# Two helices against a glutaredoxin surface: reading the interface one mutation at a time

## The site and the starting design

The surface in question sets a mixed chemical problem. Much of it is hydrophobic: leucines, valines and methionines spread over a helix and several loops, with a cysteine and a proline among them. Charged residues of both signs interrupt that greasy area, and stretches of loop expose backbone that can form hydrogen bonds. A binder must cover the hydrophobic part with side chains of the right size while giving the charges and the backbone suitable partners.

The target is a glutaredoxin from Lactobacillales, possibly one domain of a longer protein. Glutaredoxins are small redox enzymes that work through an active-site cysteine. The binder is a 91-residue minibinder that meets the target with two helices.

Every structure described here is a prediction, and the binding rankings are interface scores computed from those predictions, not laboratory measurements.

Target sequence: MNEKTLYFSSLCPDTVPFKAAMERLGVTAREVDITASMRNLKEFLRLRDNEAVFTPRKEQGMVGVPCLVYGGDYIFEVSDLEERFAN

Starting design: DRRRRMQRQTIRFIRLLIRRFQQLLREIRRVRRRGRGRRRRREERELIRDLKAFGRFIKSLLRAQAARGFNPDAERQIRAIDRDVERLERE

Predicted structure:
Amino acid sequence: MNEKTLYFSSLCPDTVPFKAAMERLGVTAREVDITASMRNLKEFLRLRDNEAVFTPRKEQGMVGVPCLVYGGDYIFEVSDLEERFAN
Amino acid sequence: DRRRRMQRQTIRFIRLLIRRFQQLLREIRRVRRRGRGRRRRREERELIRDLKAFGRFIKSLLRAQAARGFNPDAERQIRAIDRDVERLERE
Repeated sequence: MNEKTLYFSSLCPDTVPFKAAMERLGVTAREVDITASMRNLKEFLRLRDNEAVFTPRKEQGMVGVPCLVYGGDYIFEVSDLEERFAN
Repeated sequence: DRRRRMQRQTIRFIRLLIRRFQQLLREIRRVRRRGRGRRRRREERELIRDLKAFGRFIKSLLRAQAARGFNPDAERQIRAIDRDVERLERE
């Protein structure tokens, strides 16, 4: 079953507008707070360390959250959520 | 401007990550003080492995920030993380 997963941190202020946009668009996901536990951090880092889409953020010194993962798509910006899920 | 706002937020976020690293360090010290036994030694080893992984992640962010010319504290923060890990390894 193909599931949506939101990687985020409760410590990151960008989380608030991203989650608000998801709610407005009716998008739900399994939520993984990468700063809540080492298990959650390790799950995220397996993606961040191996997926090329993270390279620009890694090079700019950015963590790479919030990040909604759905199938092969990685969504980092509210505008991209809107493009993907709006009618 | 948007780029500078993103850089400032990233610096603030990394300070919070460093605080979480220090909390894990304190947890390891507490485990060490509570005595010994096979289960507690295993627990301590797992926590130290996690601390090292977390430290490496934070340092990778700091190195990139230093290379990009934002976060003037980055090199000091890297050295502090290295000292903390080195001390734990010496026991």

In the starting model, binder helix 1 runs over target residues Ser9 to Pro13 and reaches Thr35, with Phe13 and Leu16 among its contacts. Binder helix 2 lies along the target helix from Met38 to Arg48 and ends near the loop at Gly61, using Asp50, Phe54, Phe57, Leu61 and Gln65. Each design below was built on the running best, and replaced it only if it scored higher.

## Helix 2 over the Met62 and Val63 loop

The first mutation was L61V, in binder helix 2. The original Leu61 packed against target Met62 and Val63. The new design scored above the starting design and became the running best. Val61 made only light contacts, spread over the target's Arg48, Gly61, Met62 and Val63. Those contacts do not explain the gain; a smaller side chain that is still hydrophobic may simply fit this spot better.

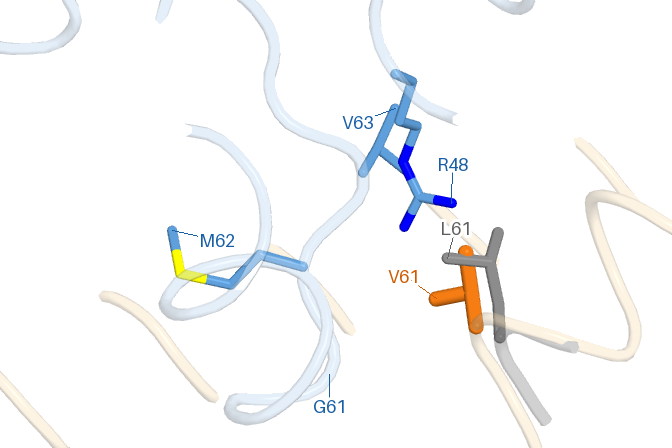
Close-up of L61V near target residues Arg48, Gly61, Met62 and Val63, with the old side chain in gray, the new one in orange and the target in blue. Throughout, dashed lines are the polar contacts of just the one model drawn; the description keeps to bonds found in a majority of the models.

## Helix 1 beside Thr35, and its outer end

The next mutation, L17F, was in binder helix 1, where Leu17 lightly touched target Leu11, Thr35 and Val63. This design ranked worse than the running best, which stayed unchanged. Phe17 packed on target Ile34, Thr35 and Val63, a fuller set of contacts than before. The contacts therefore do not account for the drop, though the larger ring may have cost something elsewhere.

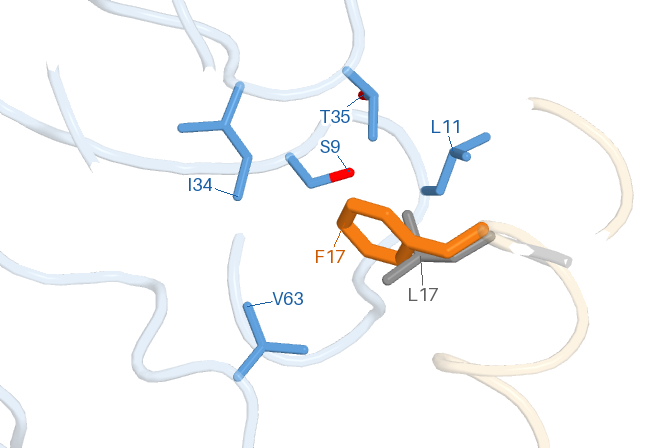
Close-up of L17F with target residues Ser9, Leu11, Ile34, Thr35 and Val63.

Two mutations then came together: L17A, at the same lightly touching leucine, and Q65H in binder helix 2, where Gln65 packed on target Gly61 and hydrogen-bonded to its backbone through its side chain. The pair scored far below the running best. Ala17 had no steady target contact, while His65 kept both the packing and the hydrogen bond. Nearby, binder Phe13 lost Cys12 and Val65 but gained Ile34, and binder Asp50 packed on Lys42 instead of Met38. Losing hydrophobic bulk at position 17 may have contributed, but the two mutations cannot be separated.

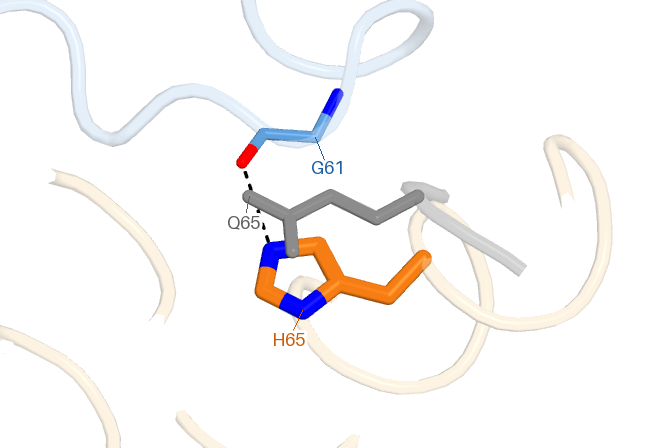
Close-up of Q65H beside target Gly61.

R5G changed a residue near the start of binder helix 1 that had no steady contact with the target. The score was essentially level with the running best, which was retained. Gly5 had no steady contact either, consistent with a position that lies outside the interface.

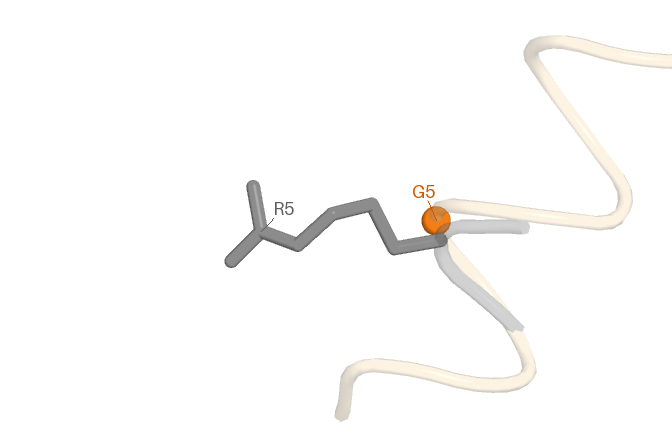
Close-up of R5G, where no target residue is close enough to be drawn.

## Phe13 in the active-site groove

The following design joined F13M with D50I. Binder Phe13 packed on target Ser9, Leu11, Cys12, Val63 and Val65, the broadest set of contacts in the interface; binder Asp50 packed on target Met38 and formed a salt bridge with Lys42. By the score, the design was greatly inferior to the running best. Met13 kept Ser9, Cys12 and Val63 but lost Leu11 and Val65, and Ile50 only grazed Met38. An uncharged isoleucine cannot pair with Lys42, so either change could have contributed.

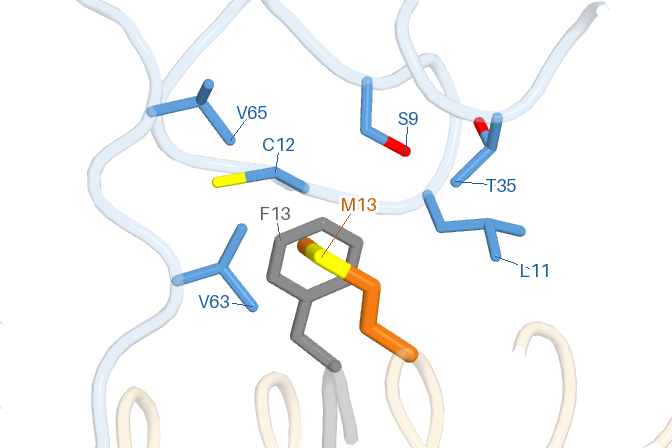
Close-up of F13M with target residues Ser9, Leu11, Cys12, Thr35, Val63 and Val65.

F13V then tested the same phenylalanine alone, against the same five target residues. It ranked worse than the running best and was not kept. Val13 made only light contact with target Leu11, Cys12 and Val63, although binder Phe70 now packed on Gly61. The likely reason is size: valine is hydrophobic but too small to cover what the aromatic ring covered.

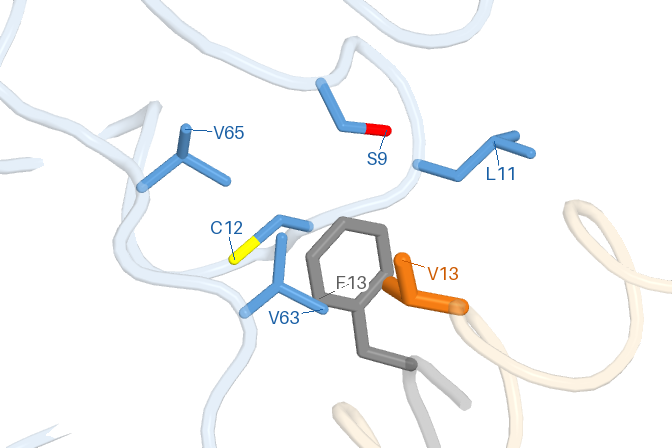
Close-up of F13V with target residues Ser9, Leu11, Cys12, Val63 and Val65.

R68A was at the far end of binder helix 2, where Arg68 packed on target Glu59 and Gln60. The design scored about the same as the running best, so nothing was carried forward. Ala68 kept only a faint touch on Glu59, which suggests that the arginine's contacts at this edge add little to the predicted binding.

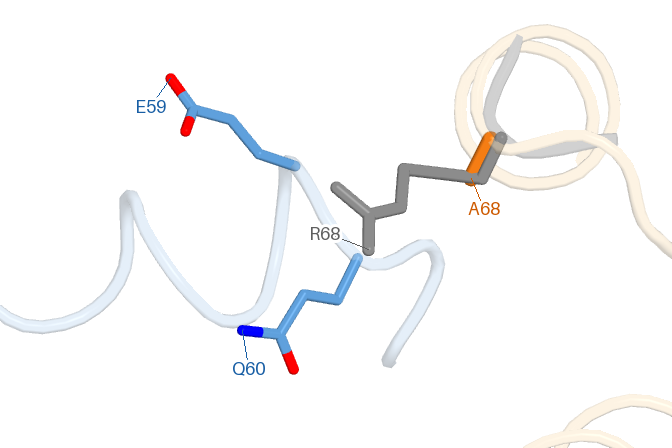
Close-up of R68A beside target Glu59 and Gln60.

F13Q and Q65E were tried as a pair, at the phenylalanine in the groove and the glutamine that hydrogen-bonded to Gly61. The design was predicted to bind with much reduced affinity relative to the running best. Gln13 still packed on target Cys12 and Val63 but no longer on Ser9, Leu11 or Val65; Glu65 packed on Gly61 without the hydrogen bond. A polar side chain suits a hydrophobic groove poorly, though the change at position 65 may share the blame.

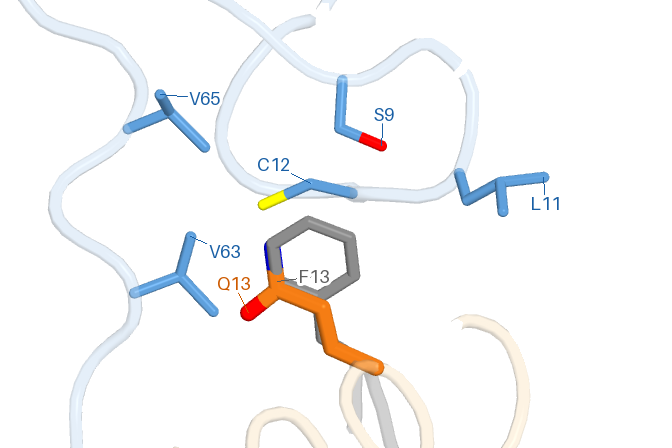
Close-up of F13Q with target residues Ser9, Leu11, Cys12, Val63 and Val65.

## The edge around Glu59, Gln60 and Gly61

F70W lies in the binder loop after helix 2, where Phe70 brushed target Gln60 and Gly61. The score barely moved, and the running best stayed in place. Trp70 packed on Gly61 and its side chain hydrogen-bonded to the backbone of Gln60. These extra contacts brought no clear predicted benefit, perhaps because this edge contributes little.

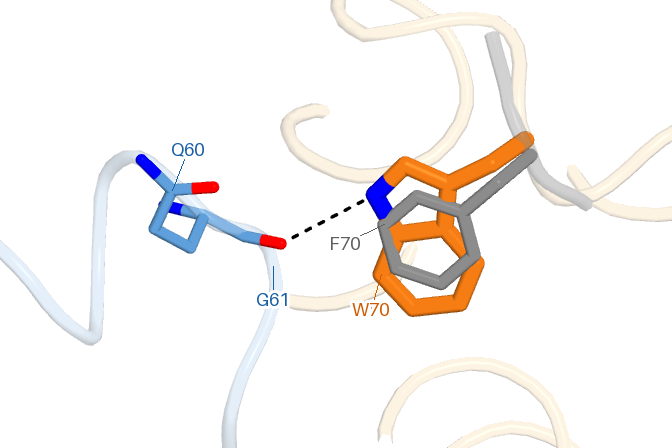
Close-up of F70W beside target Gln60 and Gly61.

R5E returned to the outer end of binder helix 1, this time reversing the charge of a residue without steady target contact. The result was again a near tie with the running best, which remained. Glu5 made no steady contact, so distance from the target probably explains the indifference to charge.

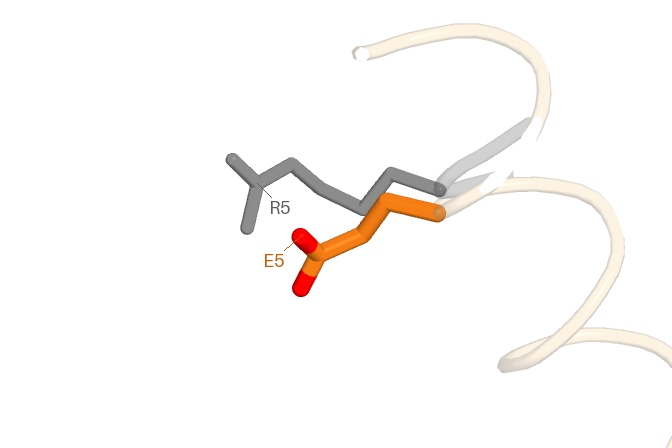
Close-up of R5E, where no target residue is close enough to be drawn.

Another pair combined F54L with A64Q, both in binder helix 2. Phe54 packed on target Met38 and Leu41, while Ala64 lightly touched Lys58, Glu59 and Gly61. The design ranked worse than the running best. Leu54 only skimmed Met38 and Leu41, whereas Gln64 packed on Glu59; binder Phe13 also picked up Thr35, and Phe70 picked up Gly61. The loss of an aromatic ring over Met38 and Leu41 is a plausible cause, but the pairing leaves it unproven.

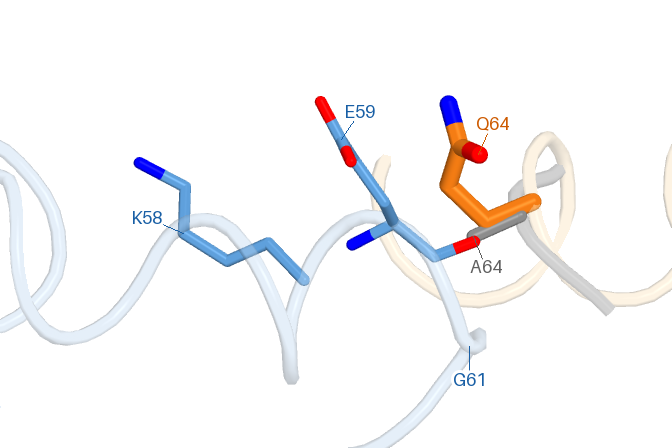
Close-up of A64Q with target residues Lys58, Glu59 and Gly61.

## Back to the hydrophobic centre

F13S came with Q65I, replacing the phenylalanine that spanned Ser9 to Val65 on the target and the glutamine bonded to the Gly61 backbone. This design fell far below the running best. The prediction did not settle on a reliable placement for the binder, so no new contacts can be read. Serine is small and polar where the site is hydrophobic, and isoleucine cannot form the side-chain hydrogen bond; either or both may matter.

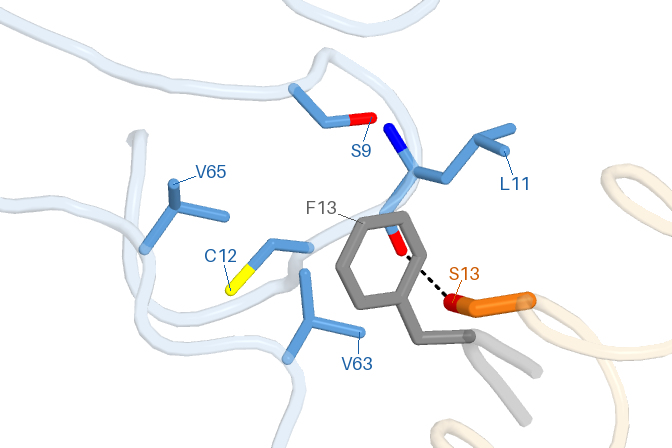
Close-up of F13S with target residues Ser9, Leu11, Cys12, Val63 and Val65.

F57W was made alone in the middle of binder helix 2, where Phe57 packed on target Leu41, Leu45, Arg48 and Val63. It was inferior to the running best by the score. Trp57 kept Leu41, Leu45 and Val63 but lost Arg48. Tryptophan is also aromatic, so its greater bulk is the more likely difficulty.

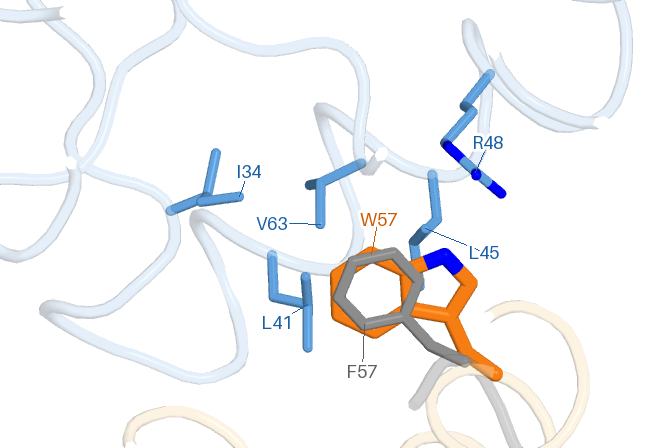
Close-up of F57W with target residues Ile34, Leu41, Leu45, Arg48 and Val63.

V61T and Q65K followed together. Binder Val61 lightly touched target Arg48, Gly61, Met62 and Val63, and Gln65 held its packing and hydrogen bond at Gly61. The design was expected to bind far more weakly than the running best. Once more the model gave no dependable binding arrangement, so the contacts cannot explain the fall. Threonine is more polar than valine and lysine adds a charge, but their effects cannot be told apart.

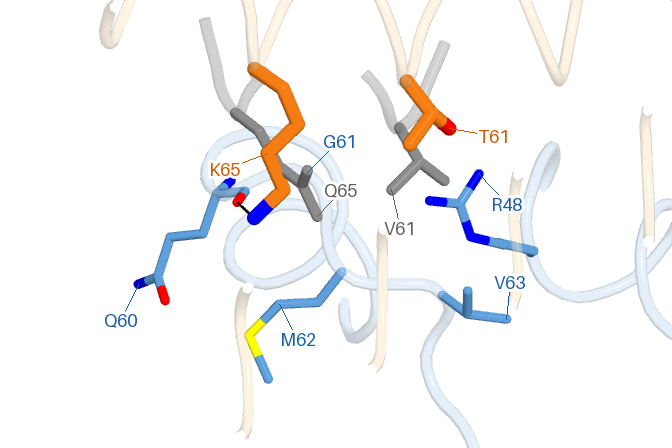
Close-up of V61T and Q65K with target residues Arg48, Gln60, Gly61, Met62 and Val63.

L16F and Q65N were the next pair. Binder Leu16 packed on target Leu11; Gln65 was the same Gly61 partner as before. The score dropped far below that of the running best. Phe16 held Leu11 and added Thr35, and Asn65 preserved both the packing and the hydrogen bond. Elsewhere, binder Phe13 gained Thr35 but lost Cys12 and Val65, and Asp50 gained packing on Lys42. The disturbance around Phe13 may be part of the reason, but which mutation caused it is unknown.

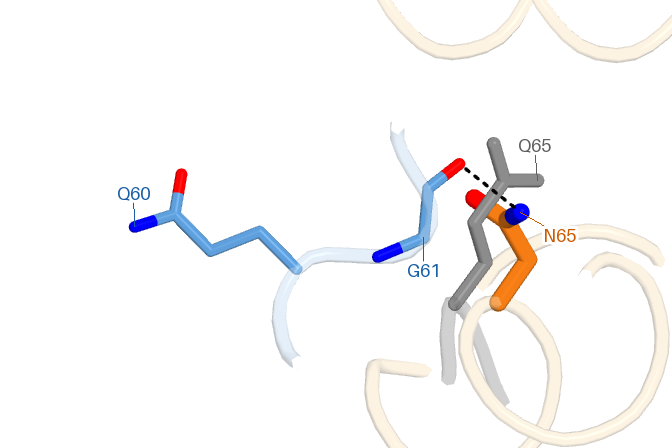
Close-up of Q65N beside target Gln60 and Gly61.

## The Pro13 and Asp14 corner

M6Q and Q9R changed two residues on binder helix 1. Met6 packed on target Met62, and Gln9 packed on target Pro13. Together they ranked better than the running best, and both were carried forward. Gln6 still packed on Met62, while Arg9 kept Pro13 and formed a salt bridge with Asp14. That pairing of opposite charges is a reasonable explanation, although M6Q was never tested separately.

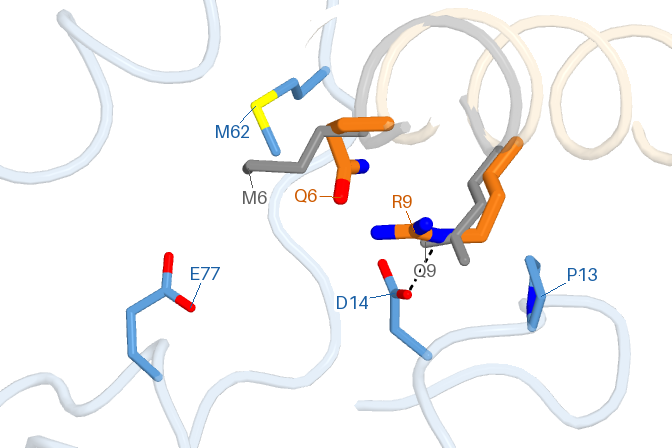
Close-up of Q9R and M6Q with target residues Pro13, Asp14, Met62 and Glu77.

## Along the target helix from Met38 to Leu45

D50Y and A53V were introduced together on binder helix 2. Asp50 packed on target Met38 and bridged to Lys42, while Ala53 had no steady contact. The design scored above the running best and took its place. Tyr50 packed on Ser37 and Met38, and Val53 on Leu41 and Lys42. Binder Arg49 gained Met38, Phe57 gained Ile34, and Phe54 exchanged Met38 for Thr35. Added hydrophobic contact probably outweighed the lost salt bridge, but the pair does not show which mutation mattered more.

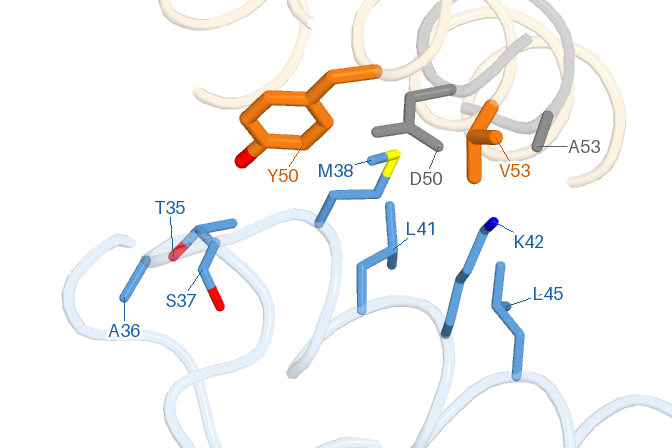
Close-up of D50Y and A53V with target residues Thr35, Ala36, Ser37, Met38, Leu41, Lys42 and Leu45.

Y50D restored the original aspartate and was paired with T10N, at a helix 1 threonine that lightly touched target Gly61 and Met62. Tyr50 had packed on Ser37 and Met38. The outcome was on a par with the running best, which was kept. Asp50 regained Met38 and the Lys42 salt bridge; Asn10 added a light touch on Gln60. Binder Val53 and Phe54 now packed on Met38, but Val53 lost Leu41 and Lys42, and Arg49 lost Met38. One set of contacts seems to have been traded for another of similar predicted worth.

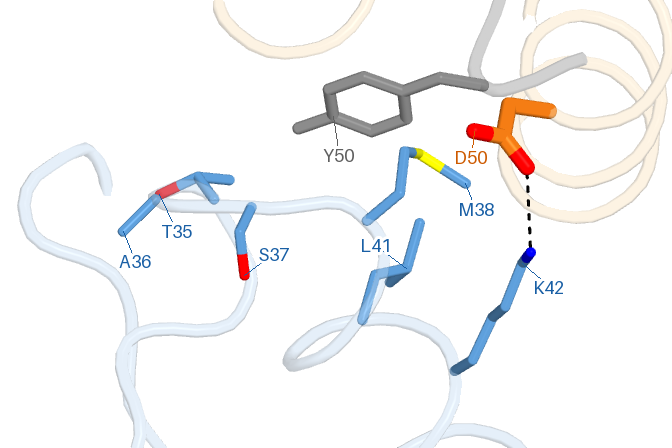
Close-up of Y50D with target residues Thr35, Ala36, Ser37, Met38, Leu41 and Lys42.

K52E reversed a charge on binder helix 2 at a residue with no steady target contact. It changed the ranking negligibly and was not adopted. Glu52 made no steady contact either, which fits a side chain away from the interface.

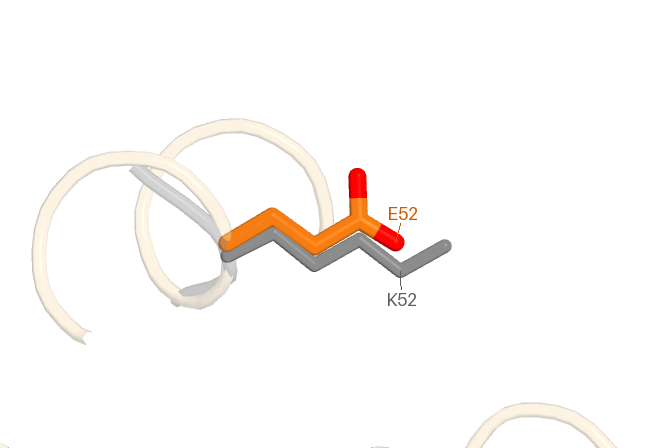
Close-up of K52E, where no target residue is close enough to be drawn.

The overall best was therefore the design carrying L61V, M6Q, Q9R, D50Y and A53V, which ranked far better than the starting design, with a confidently predicted interface.

Final design: DRRRRQQRRTIRFIRLLIRRFQQLLREIRRVRRRGRGRRRRREERELIRYLKVFGRFIKSVLRAQAARGFNPDAERQIRAIDRDVERLERE

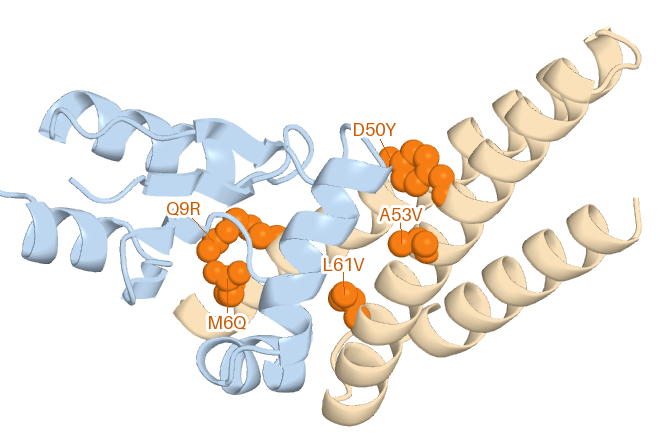
The whole final complex, with the target in pale blue, the binder in pale orange and the side chains that differ from the start as orange spheres.

## What this target wants from a binder

The predictions favor a hydrophobic core built from both binder helices. At position 13, facing target Ser9, Leu11, Cys12, Val63 and Val65, they favor phenylalanine. Valine alone scored lower, and methionine, glutamine and serine all sat in designs that fell much further, though each had a partner mutation.

At position 57, over target Leu41, Leu45 and Val63, phenylalanine is favored over the bulkier tryptophan. Phenylalanine at 54 also looks useful, but leucine was tried there only alongside another change. Leucine at 17 is favored over phenylalanine. At 61, a compact valine is favored over leucine.

Near target Asp14, a positive side chain at position 9 is the sensible choice. Against target Met38 and Lys42, position 50 appears to accept either tyrosine or aspartate when valine is at 53, with the caveat that T10N accompanied the return to aspartate.

Gln65 deserves caution. Every design that replaced it scored far lower, including those with histidine or asparagine, which kept the hydrogen bond to Gly61. Yet each also carried a second mutation, so keeping glutamine is prudent rather than proven necessary.

The predictions advise against shrinking the side chain at position 13 or enlarging those at 17 and 57. They give little reason to spend effort on positions 5, 52, 68 or 70, where the single mutations tried left the score almost unchanged.